Our starting design is an 88-residue minibinder that rests its second and third helices against a LytTR family DNA-binding domain-containing protein from Agathobacter sp. All structures and binding changes here are computed predictions, not laboratory observations.

Target sequence: MPYNDIMYIEKNGHDVILHTTSNVFVERISLNEISKRLPVFFIRAHKSYIVNINKVLSLRINELFLPNNVTIPVSRSYLTNIKKKLLEIAR

Starting binder: MSLEKMIKEFLDKFIKNFKEYFEEVKKSGSKKESKELLKAIEEFEDFAASLFFKAVKNKKIKIAEIIFKALNQADDIYDEVAKLLKSQ

Co-folded model of the target and the binder:
């Protein structure tokens, strides 16, 4: 599965749920572990979410907007990391 | 005047106003004024975050850097006001 087809990854107990453009997949792995496998355009937005920044439509102080009316919560501390990553990727 | 300079001056005015208001809040010790300042900073940051994303998406790197800097300054003031509010 191409990484860019994944919109976001959600923690679900001992598993993660990979939300893609067409399907949902489940993998027995932690967010921390799957993070090590992901390209740089995947960013931790929340303790429970990793987001493909290429799929983000807009950024607000407390949430990211993705297609299909999906919103991902962002804490202030994670917002700082998101902003840094966006600037690094854009350069 | 360049767009970068206009955006910087616009954002710097907000930051300056927050700093001035914080000095007044420190003198008054008002919990209500501290809460009002936090809310104003949050509203500014919400606006600035959306502007930052648009600048990044459009490859306007210098503009994105200007907004990033303003967001960091706003965060610093926010944290100081929040610390003060806890002591009131």
């Amino acid at each position: 599965m191409p990484y860019n087809d994944i919109m976001y990854i959600e923690k679900n107990g001992h598993d993660v749920i990979l939300h893609t453009t067409s399907n949902v997949f489940v993998e027995r792995i932690s967010l921390n572990e799957i993070s090590k496998r992901l390209p740089v355009f995947f960013i931790r937005a929340h303790k429970s979410y990793i987001v493909n920044i290429n799929k983000v439509l807009s950024l607000r102080i407390n949430e990211l907007f993705l297609p299909n009316n999906v919103t991902i919560p962002v804490s202030r501390s994670y917002l700082t990391n998101i902003k840094k990553k966006l600037l690094e990727i854009a350069r | 005047m360049s767009l970068e300079k206009m955006i910087k001056e616009f954002l710097d005015k907000f930051i300056k106003n927050f700093k001035e208001y914080f000095e007044e809040v420190k003198k008054s010790g008002s919990k209500k004024e501290s809460k009002e300042l936090l809310k104003a900073i949050e509203e500014f940051e919400d606006f600035a975050a959306s502007l930052f994303f648009k600048a990044v998406k459009n490859k306007k790197i210098k503009i994105a850097e200007i907004i990033f800097k303003a967001l960091n300054q706003a965060d610093d003031i926010y944290d100081e006001v929040a610390k003060l509010l806890k002591s009131q």

Helix 2 runs along the target's V56 to I61 stretch, which includes a short strand, and reaches its helical L86. Helix 3 faces the target from R76 to R91. Both chains have an I61, so watch whose is meant. Each variant is made from the baseline, the best design so far, and compared with it.

Binder A49 touches target L59 and R60, while K57, also on helix 2, has no stable contact. Do A49L and K57F push predicted affinity up or down?

Result: Up, by a lot, and both mutations enter the baseline. L49 reaches target I61, L79 and K83, though binder S50 loses its backbone hydrogen bond to target L59. F57 finds no steady partner, so leucine filling spare room is the likelier explanation.

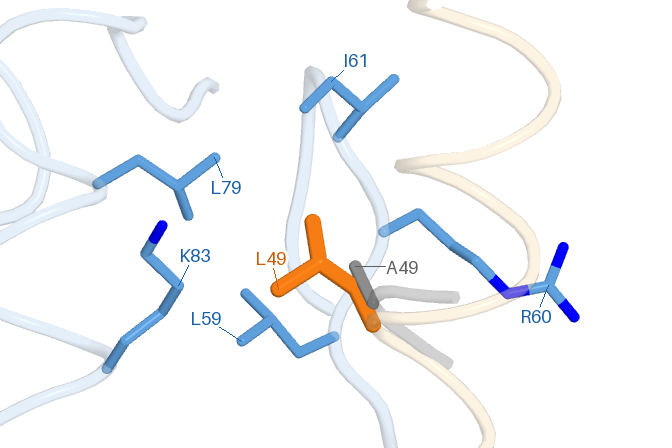
A49L beside target L59, R60, I61, L79 and K83, with the old side chain gray, the new one orange and the target blue. Dashes in these pictures mark polar contacts in a single prediction; only those that persist from model to model count as bonds in the text.

On helix 3, F68 lies against target K83, K84 and L87, and D75 pairs with the positive charges of R76 and K83. Imagine a version with F68W and D75S: how would its modelled affinity compare?

Result: Much lower. W68 misses target K84, and S75 only grazes R76. Both the lost salt bridges and the bulkier ring may contribute.

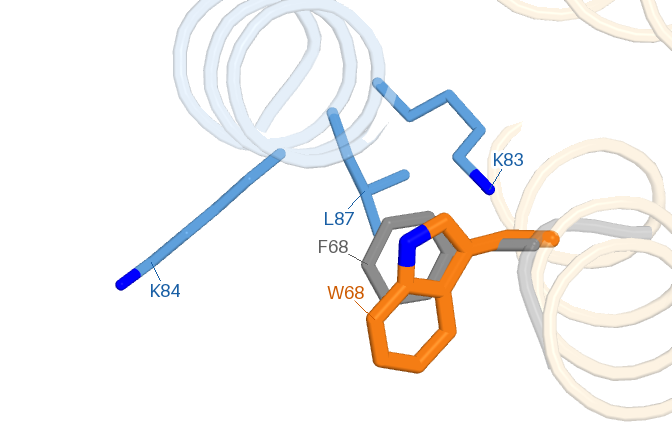
F68W with target K83, K84 and L87.

Binder F53 covers target V56 through L59 plus L86, and F68 sits on K83, K84 and L87. Do F53D and F68Y improve predicted binding?

Result: No, it is predicted to be far worse. D53 hydrogen-bonds to the target strand and forms a salt bridge with R60, while Y68 keeps the same neighbors. The new polar bonds may not repay the loss of a broad hydrophobic contact.

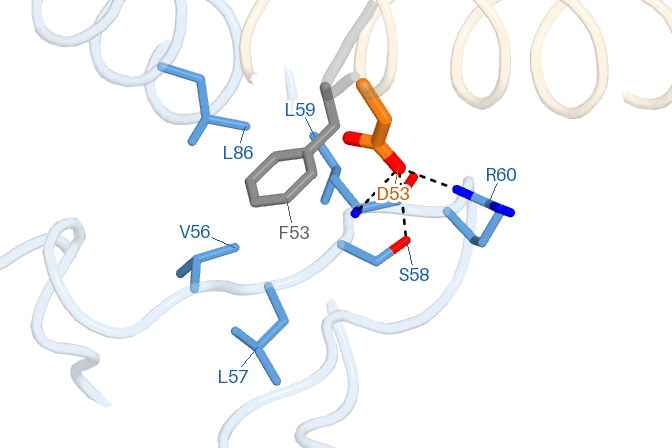
F53D with target V56 through R60 and L86.

On helix 2, D46 leans on target R60 and I61, pairing with the arginine and hydrogen-bonding to the isoleucine's backbone. What does D46S, combined with F68Y over the target helix, do to computed binding strength?

Result: It falls sharply. S46 still touches target I61 but makes neither polar bond. That could explain the drop, although tyrosine's added hydroxyl may carry its own cost.

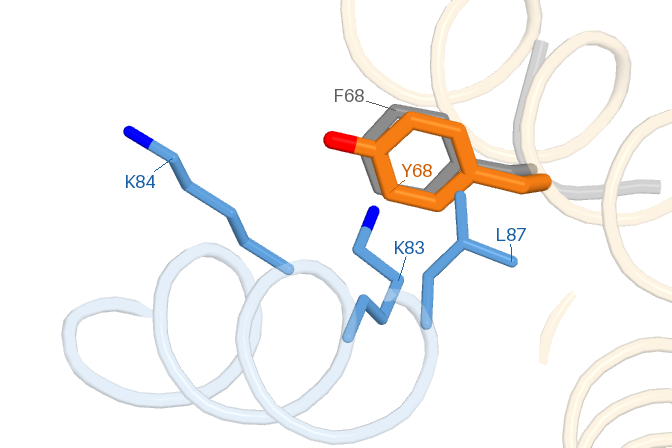
F68Y with target K83, K84 and L87.

Late in helix 3, Y78 rests on target R76 and D79 brushes it. Is it true that Y78D and D79S leave predicted binding unaffected?

Result: No, it is expected to drop. D78 makes a salt bridge with target R76, and S79 has no stable contact. A ring against this arginine may be worth more than another charge pair.

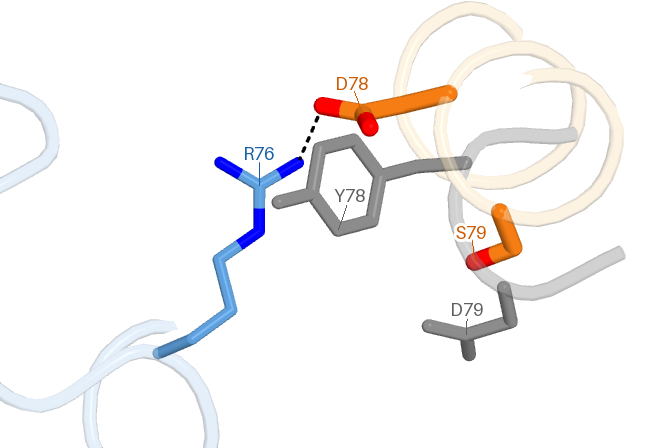
Y78D and D79S with target R76.

Binder F53 spans target V56 through L59 and L86, whereas F14 on helix 1 has no steady target contact. Which way do F14K and F53M move modelled affinity?

Result: Up, and both join the baseline. M53 keeps target S58, L59 and L86, while K14 stays off the interface. Binder F57 now meets target L57, and L49 trades L79 for L59 and R60. Flexible methionine may let the helix settle against the strand.

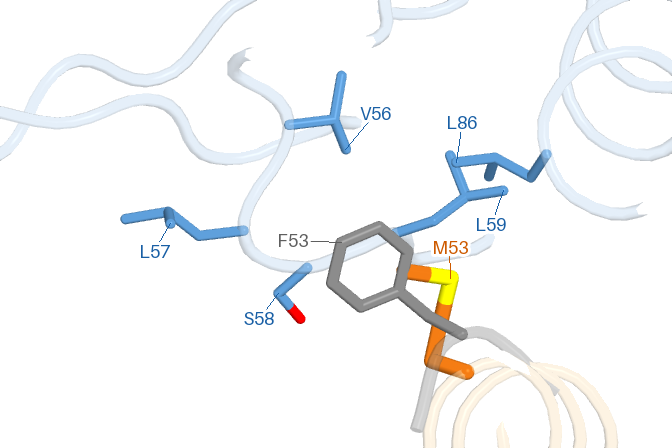
F53M with target V56 through L59 and L86.

Binder F52 touches target K83, L86 and L87, and F68 touches K83, K84 and L87. How would a variant with F52Y and F68S compare?

Result: Its predicted affinity is lower. Y52 contacts only target K83, hydrogen-bonding to its backbone, and S68 hardly reaches that residue. Uncovering the target's leucines is a plausible cause.

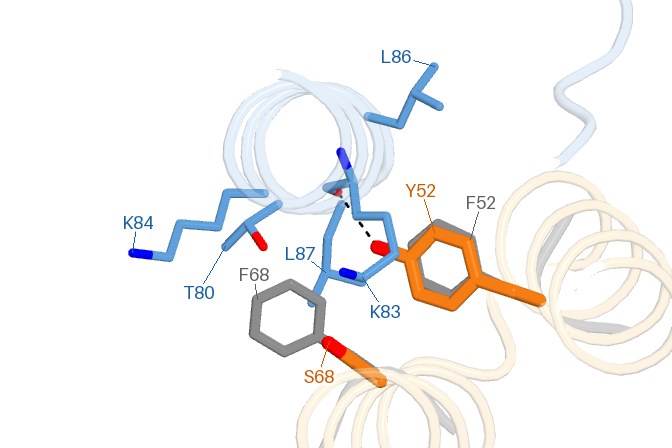
F52Y and F68S with target K83, K84, L86 and L87.

Binder D75 forms a salt bridge with target R76, and Y78 lies against the same arginine. Do D75E and Y78F make for better computed binding?

Result: No, it stays about the same, so the baseline stands. E75 bonds with target T80 and K83 instead, and F78 stays on R76. The polar contacts seem exchangeable and the hydroxyl dispensable.

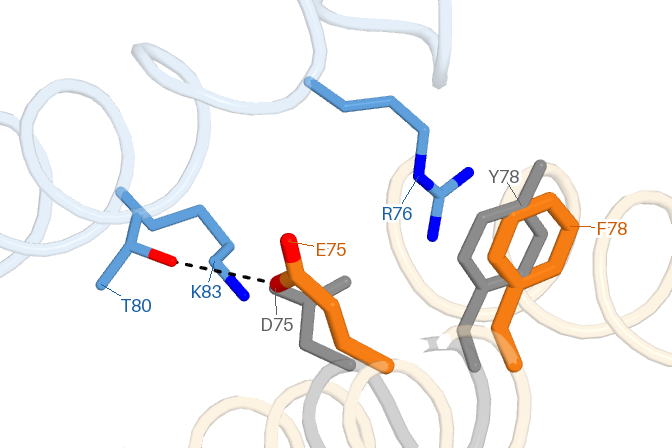
D75E and Y78F with target R76, T80 and K83.

Binder L49 nestles among target L59, R60, I61 and K83, while D75 pairs with R76. What is the impact of L49Q and D75P?

Result: Predicted binding strength decreases greatly. Both new residues only skim the target. Glutamine probably suits the greasy site poorly, and proline may distort helix 3.

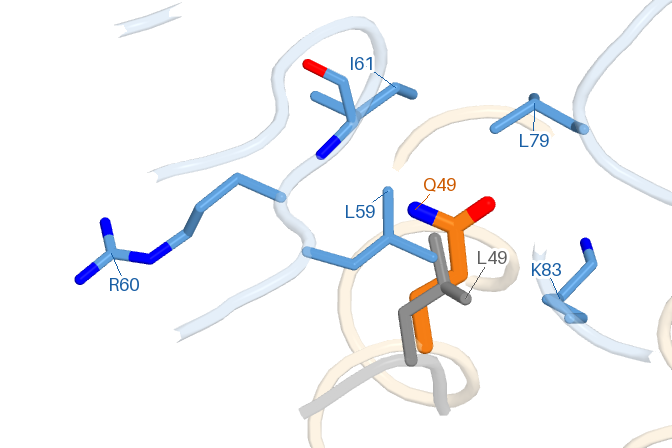
L49Q with target L59, R60, I61, L79 and K83.

Binder D46 bonds with target R60 and I61, which L49 also touches from one turn along the helix. Would D46Q and L49Q leave modelled binding unchanged?

Result: No, the model has it dropping steeply. Q46 just grazes target I61, and Q49 retains only L59. The pair appears to give up both a polar anchor and hydrophobic packing.

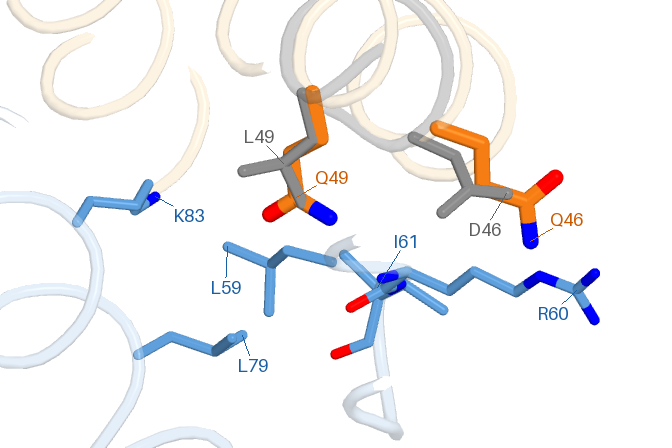
L49Q and D46Q with target L59, R60, I61, L79 and K83.

The binder's own I61, on helix 3, touches target A90 and R91, and its L49 sits between the target strand and K83. Do L49H and I61T raise or lower predicted affinity?

Result: They lower it substantially. T61 gains a hydrogen bond to the backbone of target A90, but H49 holds only L59. A flat, polar ring is probably a poor substitute for leucine.

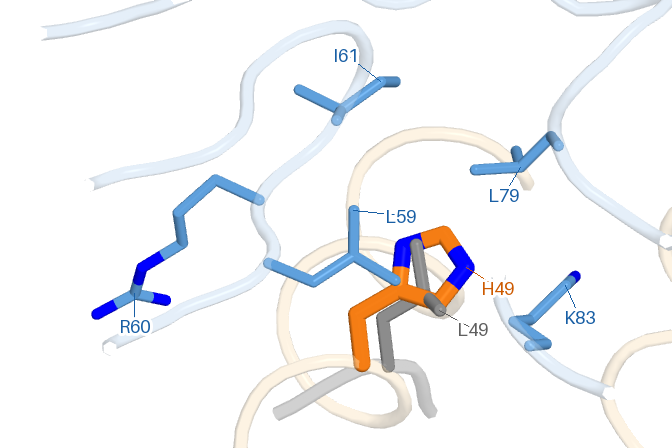
L49H with target L59, R60, I61, L79 and K83.

Binder F57 leans on target L57, and D75 pairs with R76. Picture the baseline with F57V and D75Q: how does it fare?

Result: Computed affinity is comparable, and neither mutation is kept. V57 loses contact, while Q75 hydrogen-bonds to target T80 and the R76 backbone. Neither the ring at 57 nor the charge at 75 looks essential.

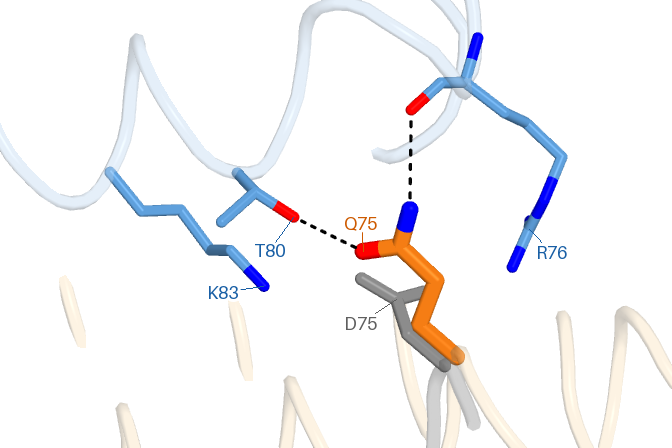
D75Q with target R76, T80 and K83.

On helix 2, E42 brushes target R76, while F52 covers K83, L86 and L87. Do E42D and F52Y tighten predicted binding?

Result: No, it is roughly level, and the baseline stays. D42 gains a salt bridge with target R76, and Y52 swaps the leucines for a backbone hydrogen bond to K83. The effects may cancel, or F68S may have been the main problem in the earlier F52Y variant.

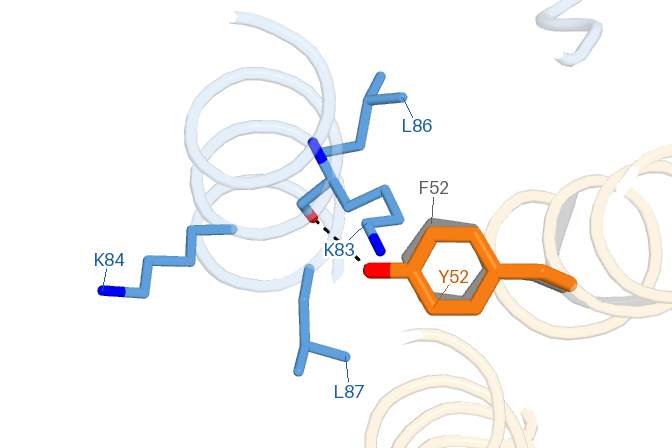
F52Y with target K83, K84, L86 and L87.

Binder L49 contacts target L59, R60, I61 and K83, and F68 contacts K83, K84 and L87. How do L49F and F68Y affect modelled binding strength?

Result: It decreases markedly. F49 exchanges target R60 for L79 and Y68 keeps its partners, so the contacts hardly explain the loss. Crowding at 49 or a badly placed hydroxyl at 68 could be responsible.

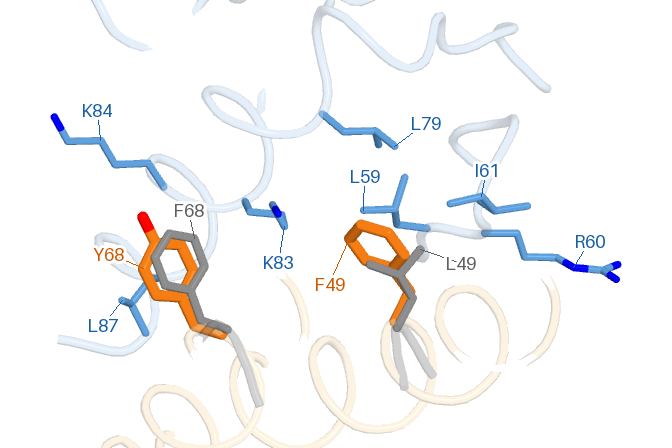
L49F and F68Y with target L59, I61, L79, K83 and L87.

Binder D46 bonds with target R60 and I61, and L71 on helix 3 rests against K83. Is predicted binding indifferent to D46W and L71E?

Result: No, it falls a long way. E71 adds a salt bridge to target K83, but W46 merely touches I61. Losing the polar bonds at 46 may outweigh the new charge pair.

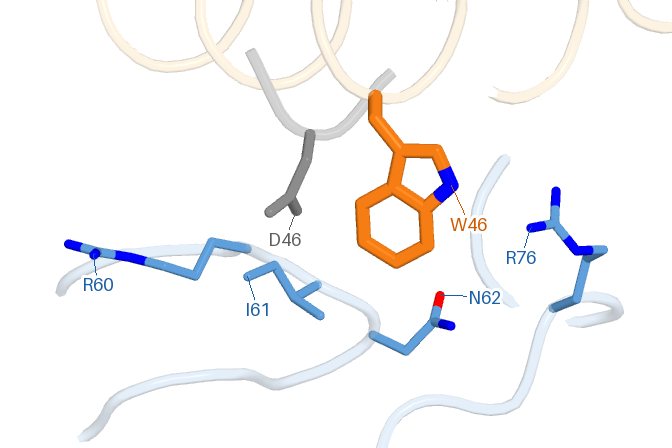
D46W with target R60, I61, N62 and R76.

Binder D46 holds target R60 by a salt bridge and the target's I61 backbone by a hydrogen bond, while binder I61 meets A90 and R91. Do D46N and I61V send computed affinity up or down?

Result: Up, giving a new baseline. N46 loses the salt bridge but keeps the hydrogen bond, and V61 keeps its neighbors. Serine, glutamine and tryptophan at 46 all lack that backbone bond, suggesting it matters more than charge. The contacts do not explain the gain itself, which could come from either mutation.

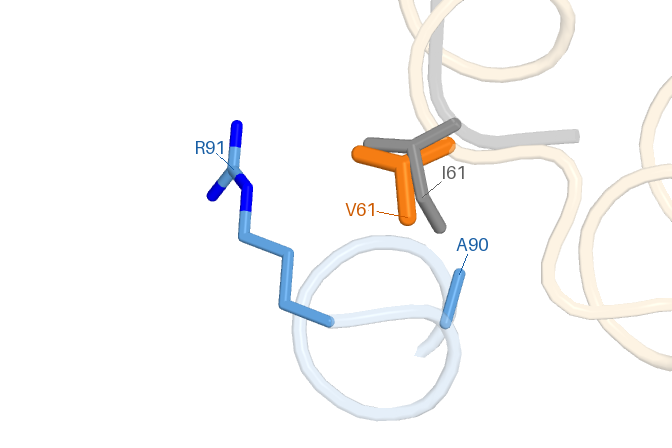
Binder I61V with target A90 and R91.

Binder L49 still fits among target L59, R60, I61 and K83, and V61 lies on A90 and R91. How would a version with L49Q and V61A compare?

Result: Its predicted affinity is far lower. A61 keeps its partners, but Q49 touches only target L59, and binder E65 loses its salt bridge to R91. As in the other L49Q variants, lost packing is the likely cause.

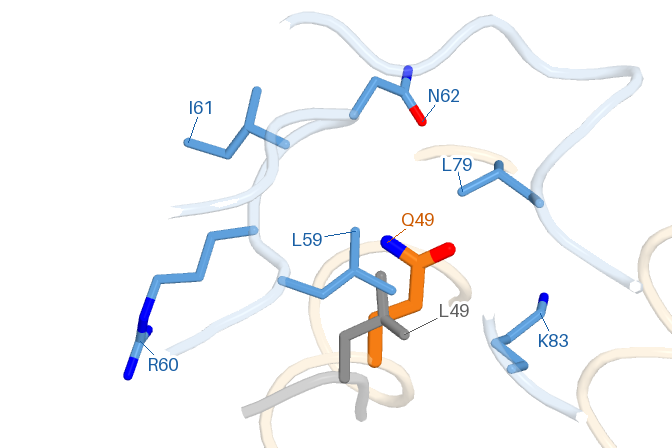
L49Q with target L59, R60, I61, L79 and K83.

The best design carries F14K, D46N, A49L, F53M, K57F and I61V, and is predicted to bind far better than the starting one.

Final binder: MSLEKMIKEFLDKKIKNFKEYFEEVKKSGSKKESKELLKAIEEFENFALSLFMKAVFNKKVKIAEIIFKALNQADDIYDEVAKLLKSQ

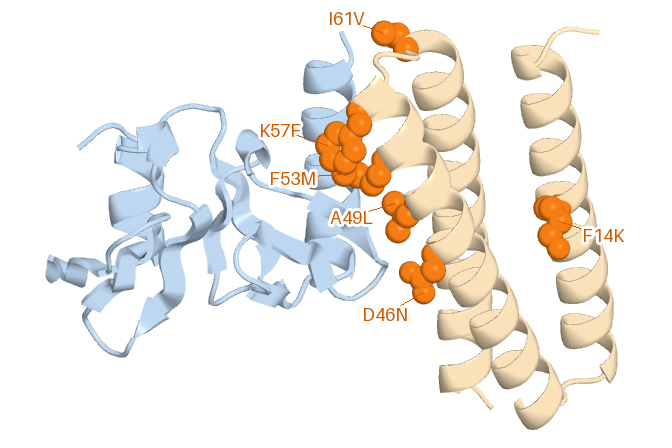
The final complex, with the target pale blue, the binder pale orange and the mutated side chains as orange spheres.

So what does this target want? Mutations come in pairs here, so individual roles are inferences, but the predictions favor a hydrophobic center. That means leucine at binder position 49, between the target strand and K83, methionine at 53 against L59 and L86, and phenylalanine at 68 over K83, K84 and L87, with an aromatic ring nearby at 52.

Around that center, they favor asparagine or aspartate at 46 to hydrogen-bond with the target's I61 backbone, valine or isoleucine at binder 61 against A90, and a ring at 78 against R76. Position 75 is more forgiving, accepting aspartate, glutamate or glutamine.

The predictions argue against polar or aromatic residues at 49, aspartate at 53, serine or proline at 75, and tyrosine, tryptophan or serine at 68. Although this target surface is rich in arginine and lysine, variants that trade a hydrophobic or aromatic side chain for a salt bridge are all predicted to bind worse.